# Binder design against a bacterial HEPN domain-containing protein

The target is a HEPN domain-containing protein from bacteria.

Target sequence: MKGDKIGVVRAWFKKAENDLITAEHTMKLKHPPCDTVCFHAQQCAEKYLKGFLTFHEIDFPKTHSLEDLVSLCRDKSSSIESELEGIETLSSYGVEVRYPDEIYYDIPKEDALEAIDIAKRVKAVILKYLEGKI

Starting minibinder sequence: SEEELEELEERDERLLAQYAALFPIYVIAVDALQDVEYYITFEGPTEAAIEEAEELEEDVDALDETLGAIIMAAIDTVALM

Modelled complex:
């Protein structure tokens, strides 16, 4: 049964945290693959948002659009969209935008660091709204 | 020594090459898992679809563990430089 809803939410968050750790660790490399870092940052944000929607029992569509996920969160928190403004930058690094046959993109380190910062902001906002409930 | 540094740089390069080879496979597996999970959620669970999702999740988890180990080994290598 979904009697372990909190367990599912925590599984989303654990997977999201693994993505964030991977992104941060990858940046420690001599020549970090910044496209990989940005992908993991996007995955981190996506999974935190999906965990939030799961907690509130909101169905979400097949999408990697973080804007779409954030708009669904609005029903439970009227301020969440304004706390996550600019998230569309992170959305561009998702699976749906990355085609398997796409040529390597040279993403600057500063963009990868920004992607990590956005993912950390999403994490902080989502955990704030769920504080004490999981 | 210069020989030790050169060996560490070559190891770093090999680790990054291994990562680069596996990462596209990981992305494909993530996408495939999400497709099956969407199907189960919105079009109807079948025993076959649930089994496929479980197999894909195992593949994703194994790739994630392998990629993480490569990153940790690369970090350790850089630390010796």
């Amino acid at each position: 049964m979904k009697g372990d809803k909190i367990g599912v939410v925590r599984a989303w968050f654990k997977k999201a945290e693994n993505d964030l750790i991977t992104a941060e660790h990858t940046m420690k490399l001599k020549h970090p693959p910044c496209d990989t870092v940005c992908f993991h940052a996007q995955q981190c944000a996506e999974k935190y948002l999906k965990g939030f929607l799961t907690f509130h029992e909101i169905d979400f569509p097949k999408t990697h659009s973080l804007e779409d996920l954030v708009s669904l969160c609005r029903d439970k928190s009227s301020s969440i969209e304004s706390e996550l403004e600019g998230i569309e930058t992170l959305s561009s690094y998702g699976v749906e935008v990355r085609y398997p046959d796409e040529i390597y993109y040279d993403i600057p380190k500063e963009d990868a660091l920004e992607a990590i910062d956005i993912a950390k902001r999403v994490k902080a906002v989502i955990l704030k709204y769920l504080e004490g409930k999981i | 020594s210069e020989e030790e540094l050169e060996e560490l740089e070559e190891r770093d390069e090999r680790l990054l090459a291994q990562y680069a080879a596996l990462f596209p496979i990981y992305v494909i597996a993530v996408d495939a898992l999400q497709d099956v999970e969407y199907y189960i959620t919105f079009e109807g669970p079948t025993e076959a679809a649930i089994e496929e999702a479980e197999e894909l999740e195992e593949d994703v988890d194994a790739l994630d563990e392998t990629l993480g180990a490569i990153i940790m080994a690369a970090i350790d290598t850089v630390a010796l430089m």

All structures and effects on binding described here are computed predictions, not measurements.

## The target-facing side of helix 1

The first mutant carries Y26R in binder helix 1, where the tyrosine rests against the target's F39 and H40. Y26R is expected to weaken binding, so the starting sequence remains the working design. The mutant cannot be placed reliably on the target. A flexible, charged arginine is probably a poor substitute for a flat ring beside these aromatic side chains.

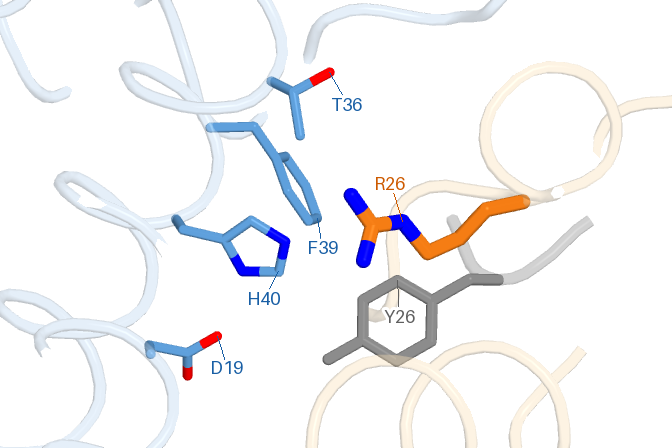
Y26R with target D19, T36, F39 and H40, showing the old side chain in gray, the new one in orange and the target's residues in blue. Dashes in these pictures mark polar contacts in a single prediction; the description keeps to bonds found in a majority of the models.

Y38W replaces a tyrosine farther along helix 1 that lies against the target's loop residues P61 and K62. When it is introduced, the predicted complex is far tighter, and this mutant becomes the working design. The tryptophan keeps those contacts, extends onto target F60 and hydrogen bonds to that residue's backbone. The larger ring plausibly covers the loop better, though contacts also shift elsewhere. Binder Q34 trades a hydrogen bond with target E46 for one with Q43, and binder E37 gains a salt bridge to target K15.

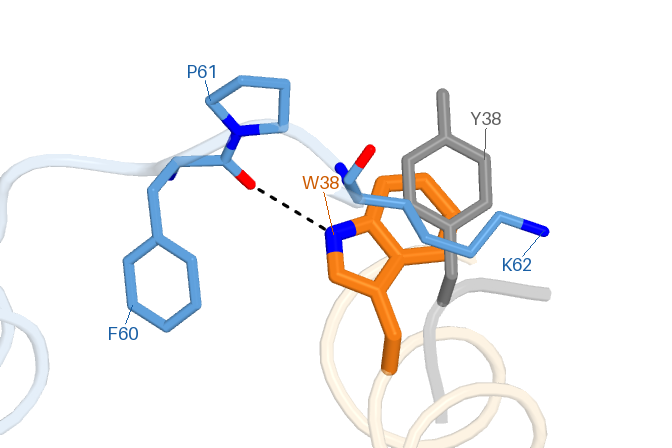
Y38W with target F60, P61 and K62.

I28L changes the branching of a helix 1 side chain that touches target Y99. Relative to the working design, it probably binds the same, and it is not kept. The leucine has no consistent contact with the target, which suggests that the contact with Y99 contributes little.

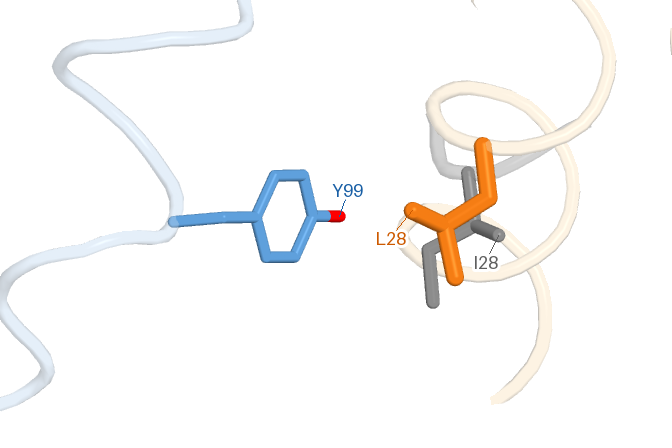
I28L with target Y99.

F23E puts an acid in place of the helix 1 phenylalanine that sits on the target's helical residues T36 and F39. It is expected to weaken binding greatly, and the binder keeps F23. No dependable arrangement of the complex emerges. The likely cost is the loss of ring packing, together with a charge on a largely nonpolar patch.

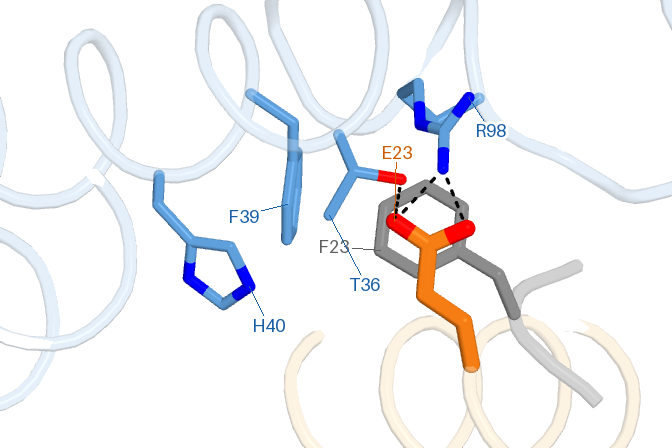
F23E with target T36, F39, H40 and R98.

F23Q gives the same position a neutral amide, again removing the ring from target T36 and F39. With this substitution the modelled complex is much weaker, so the phenylalanine stays. The binder's placement is again uncertain. Since glutamine is uncharged, charge alone seems unable to explain the glutamate result.

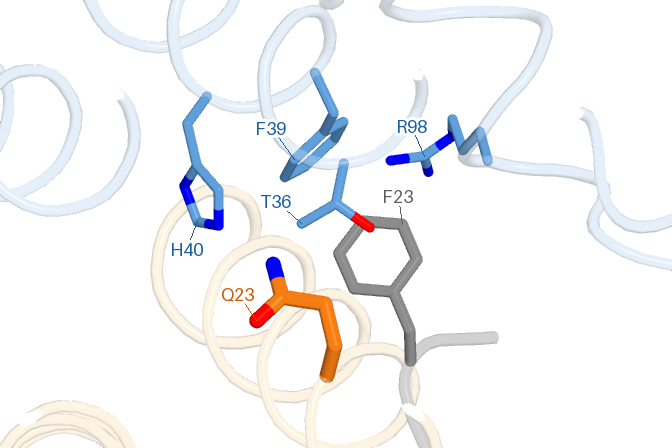
F23Q with target T36, F39, H40 and R98.

## Central and outer contacts of both helices

In binder helix 2, I75L alters an isoleucine that contacts target H25 and K28. Its predicted binding is about equal to that of the working design, which retains I75. The leucine still meets target K28 and exchanges H25 for L29, so one packing contact apparently makes up for another.

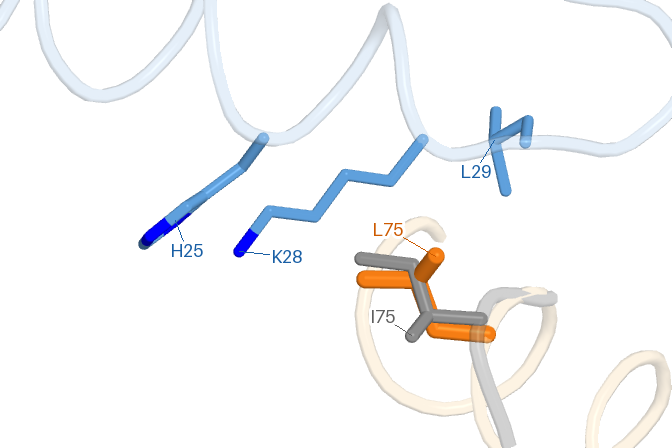
I75L with target H25, K28 and L29.

D12E lengthens an acidic side chain early in helix 1 that only grazes target K30 and H31. It is expected to leave binding as is and is not carried forward. The glutamate makes equally marginal contact, so the extra reach seems to offer nothing at this edge.

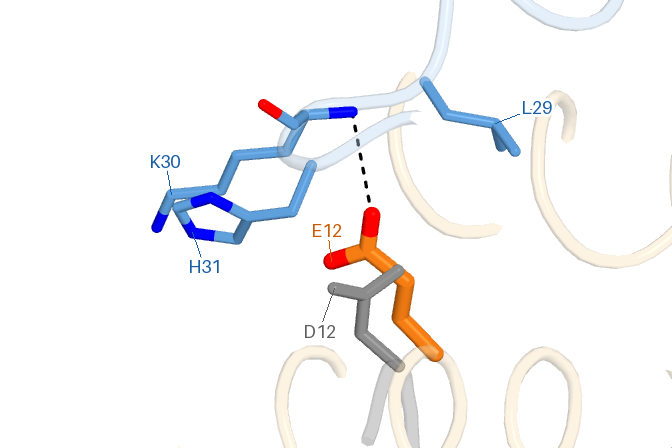
D12E with target L29, K30 and H31.

P24L replaces a helix 1 proline that has no persistent contact with the target. When it is introduced, the computed complex is far weaker, and the proline stays. The mutant has no trustworthy binding geometry, and the contacts do not explain the loss. Proline may shape the helix next to binder F23, or leucine may simply need more room than is available.

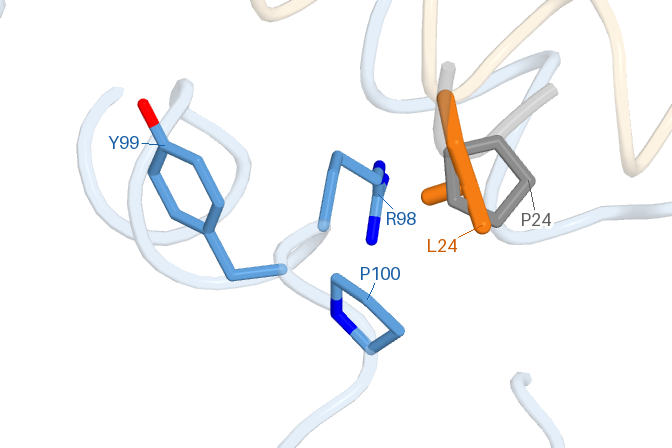
P24L with target R98, Y99 and P100.

F42R exchanges the phenylalanine near the end of helix 1, which leans on the target's loop residues D59 and F60. Relative to the working design, it is predicted to bind worse and is set aside. The arginine finds no lasting partner, even with the acidic D59 nearby, although binder D35 gains a salt bridge to target K62. This loop appears to favor ring packing over a complementary charge.

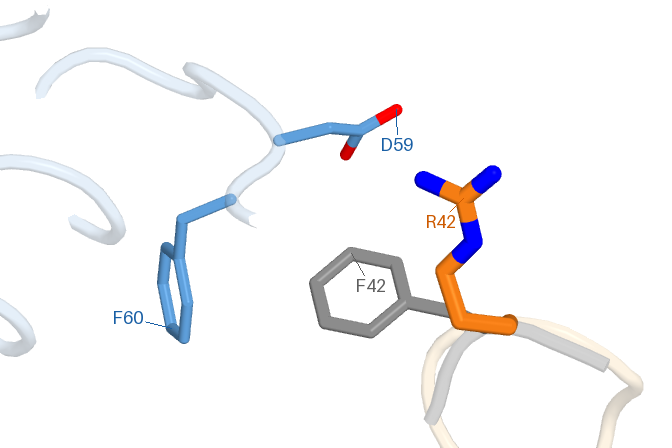
F42R with target D59 and F60.

F23V swaps the ring lying on target T36 and F39 for a small, branched hydrophobic group. It is expected to weaken binding sharply, leaving the working design unchanged. Like the glutamate and glutamine mutants, it cannot be positioned with confidence. Together they suggest that binder position 23 needs the size or flat shape of phenylalanine, beyond merely being nonpolar.

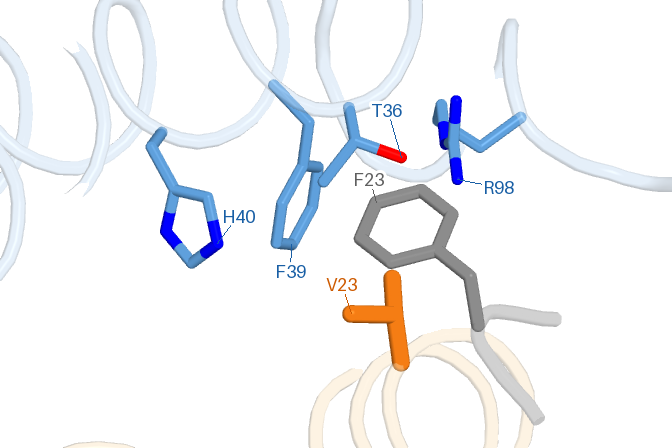
F23V with target T36, F39, H40 and R98.

I71H places an imidazole in helix 2, where isoleucine contacts target T26. With histidine there, the predicted complex is much weaker, and the binder retains I71. The modelled placement is too uncertain to assign new contacts. A rigid ring may fit poorly in the space that the branched side chain fills.

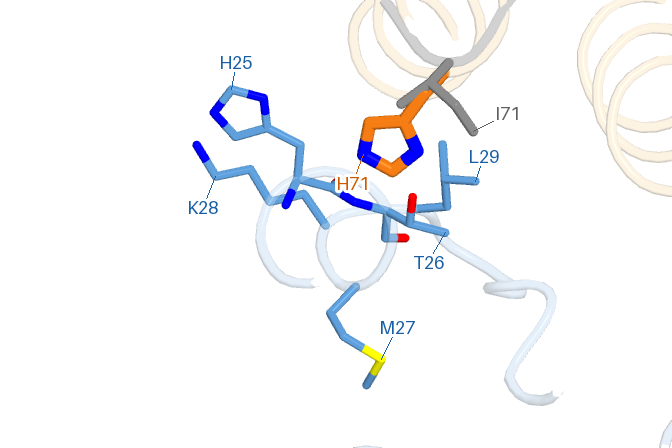
I71H laid onto the earlier design's pose, with target H25, T26, M27, K28 and L29.

Q34E turns the helix 1 amide that hydrogen bonds to target Q43 into an acid of nearly the same shape. Compared with the working design, it is predicted to bind far worse and is dropped. The hydrogen bond disappears, and the carboxylate sits close to target E46, making repulsion a likely cause. New salt bridges from binder D31 to target R98 and from binder D35 to target K62 evidently do not compensate.

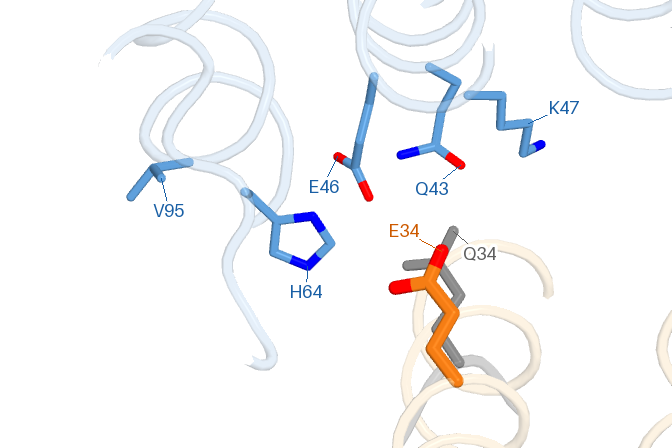
Q34E with target Q43, E46, K47, H64 and V95.

## Helix 2 and the target surface around L29

V78E replaces a valine near the end of helix 2 that nestles against the target's loop residues L29 and K30. It is expected to improve binding greatly, and it joins Y38W in the working design. The glutamate preserves that packing and adds a hydrogen bond to the backbone of target K30, which may anchor this end of the helix. Nearby, binder I75 takes over from A74 in touching target L29, and binder E9 loses its salt bridge to target K30.

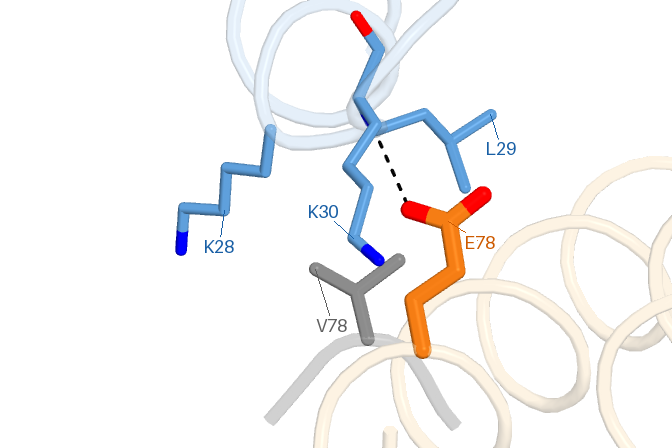
V78E with target K28, L29 and K30.

I71T shrinks the binder isoleucine that now contacts both T26 and L29 of the target. When it is introduced, the modelled complex is about as tight as before, so the isoleucine stays. Threonine touches only target L29. The position seems to tolerate some polarity when the side chain is compact and branched like isoleucine.

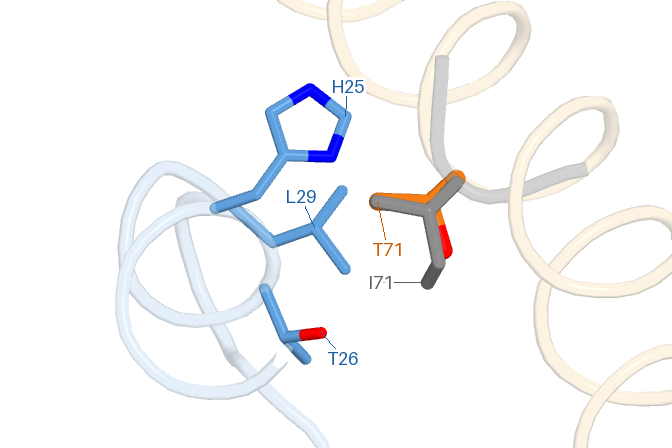
I71T with target H25, T26 and L29.

I71Y puts a large aromatic group in place of the same isoleucine beside target T26 and L29. Relative to the working design, its predicted binding is far worse, and it is not adopted. Tyrosine keeps the contact with target L29 and loses T26, while binder E57 gains a salt bridge to target K15. Threonine gives up T26 without penalty, so the likelier problem is accommodating a ring, as with histidine.

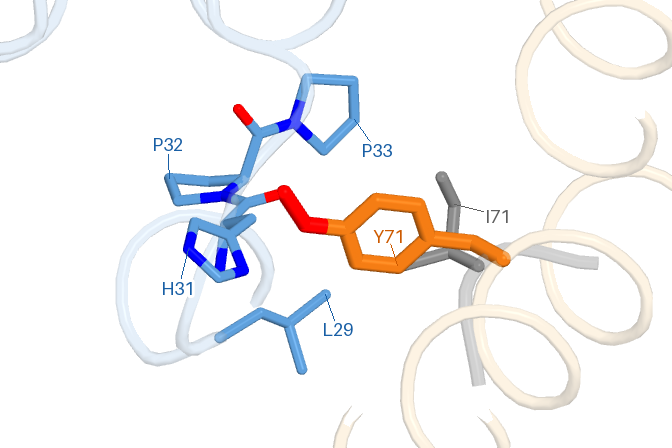
I71Y with the old binder laid onto the new pose, alongside target L29, H31, P32 and P33.

## Target K15 and the loops at F60 and K30

E57D shortens a helix 2 acid that only brushes target K15. It is expected to leave binding essentially unchanged and is not kept. The aspartate forms a salt bridge with that lysine, and binder Y19 gains a hydrogen bond to target T36. These additions bring no clear predicted benefit, perhaps because water competes for the same polar groups.

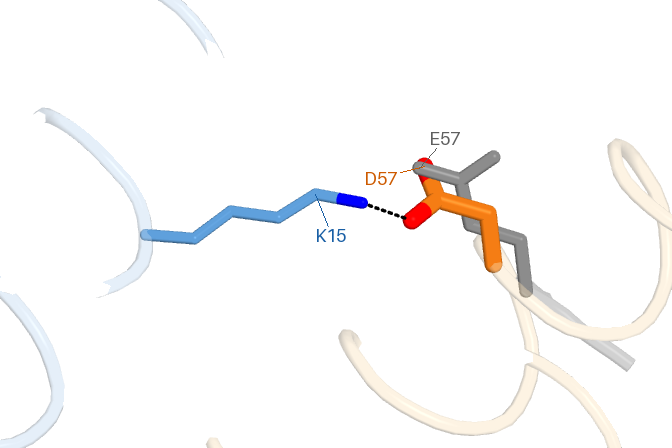
E57D with target K15.

W38D removes the helix 1 tryptophan that covers target F60, P61 and K62 and hydrogen bonds to the F60 backbone. With aspartate in its place, the computed complex is far weaker, so the tryptophan remains. The aspartate still touches target K62 and forms a salt bridge with target K50, but loses F60 and P61. Taken with the tyrosine comparison, this suggests that broad coverage of the loop and the backbone bond matter more than an ion pair.

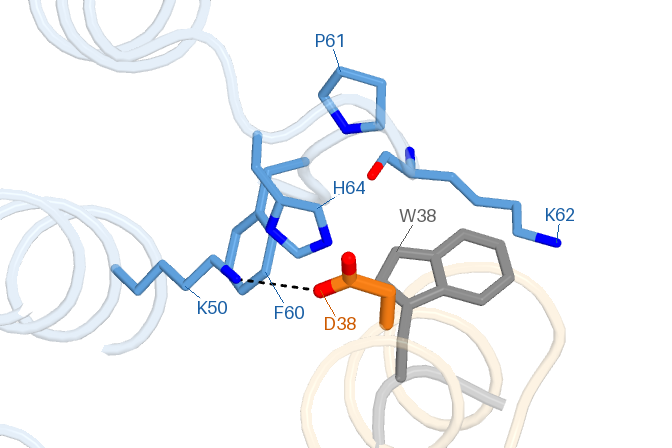
W38D with target K50, F60, P61, K62 and H64.

E78M substitutes methionine for the helix 2 glutamate that lies along target L29 and K30 and bonds to the K30 backbone. Against the working design, it is predicted to bind much worse, and the glutamate is retained. Methionine contacts the same residues but lacks the hydrogen bond, just as valine does. The advantage therefore probably comes from glutamate's polar, charged tip.

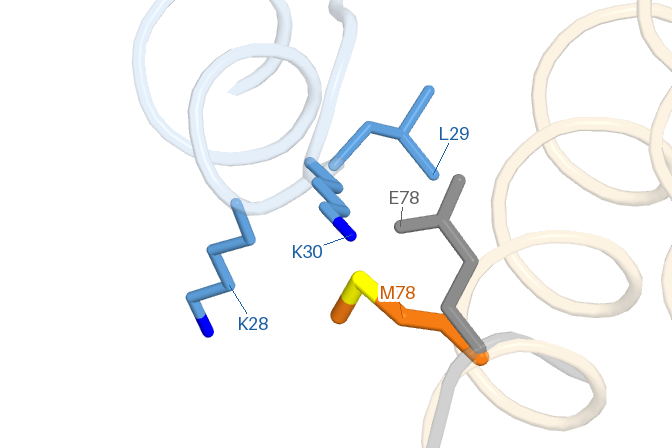
E78M with target K28, L29 and K30.

## The whole interface

The best design in the series carries Y38W and V78E. It is predicted to bind far better than the starting design, and its interface is modelled with confidence.

Final minibinder sequence: SEEELEELEERDERLLAQYAALFPIYVIAVDALQDVEWYITFEGPTEAAIEEAEELEEDVDALDETLGAIIMAAIDTEALM

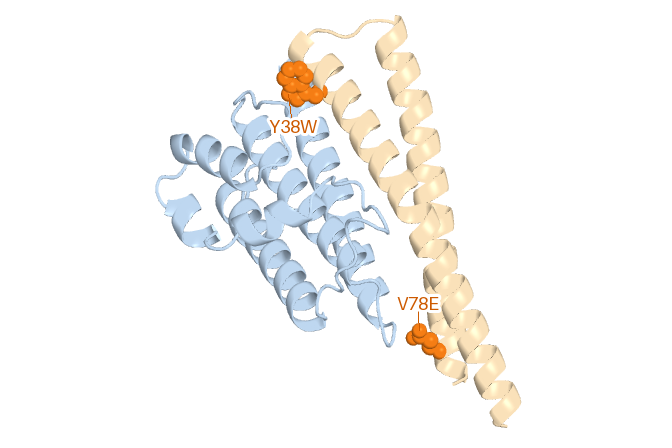
The whole final complex, with the target in pale blue, the binder in pale orange and the side chains that differ from the start as orange spheres.

The predictions favor a row of aromatic side chains along binder helix 1. F23 and Y26 cover the target patch formed by T36, F39 and H40, while binder W38 and F42 cover the target loop from D59 to K62. Between these groups, binder position 34 favors a neutral amide that can bond to target Q43. Proline is preferred to leucine at binder position 24, for reasons the contacts leave open.

On helix 2, the predictions favor glutamate at 78, where it both packs against the target's L29–K30 loop and bonds to its backbone. Binder position 71 suits a compact, branched residue, either isoleucine or threonine. The conservative substitutions tried at binder positions 12, 28, 57 and 75 make little predicted difference.

The changes to avoid, by these predictions, are trading the binder's aromatic contacts for small or charged side chains, placing histidine or tyrosine at 71, removing the carboxylate at 78, and putting an acid at 34 beside target E46. An added salt bridge is not enough on its own, and both large predicted gains pair side-chain packing with a hydrogen bond to the backbone of a target loop.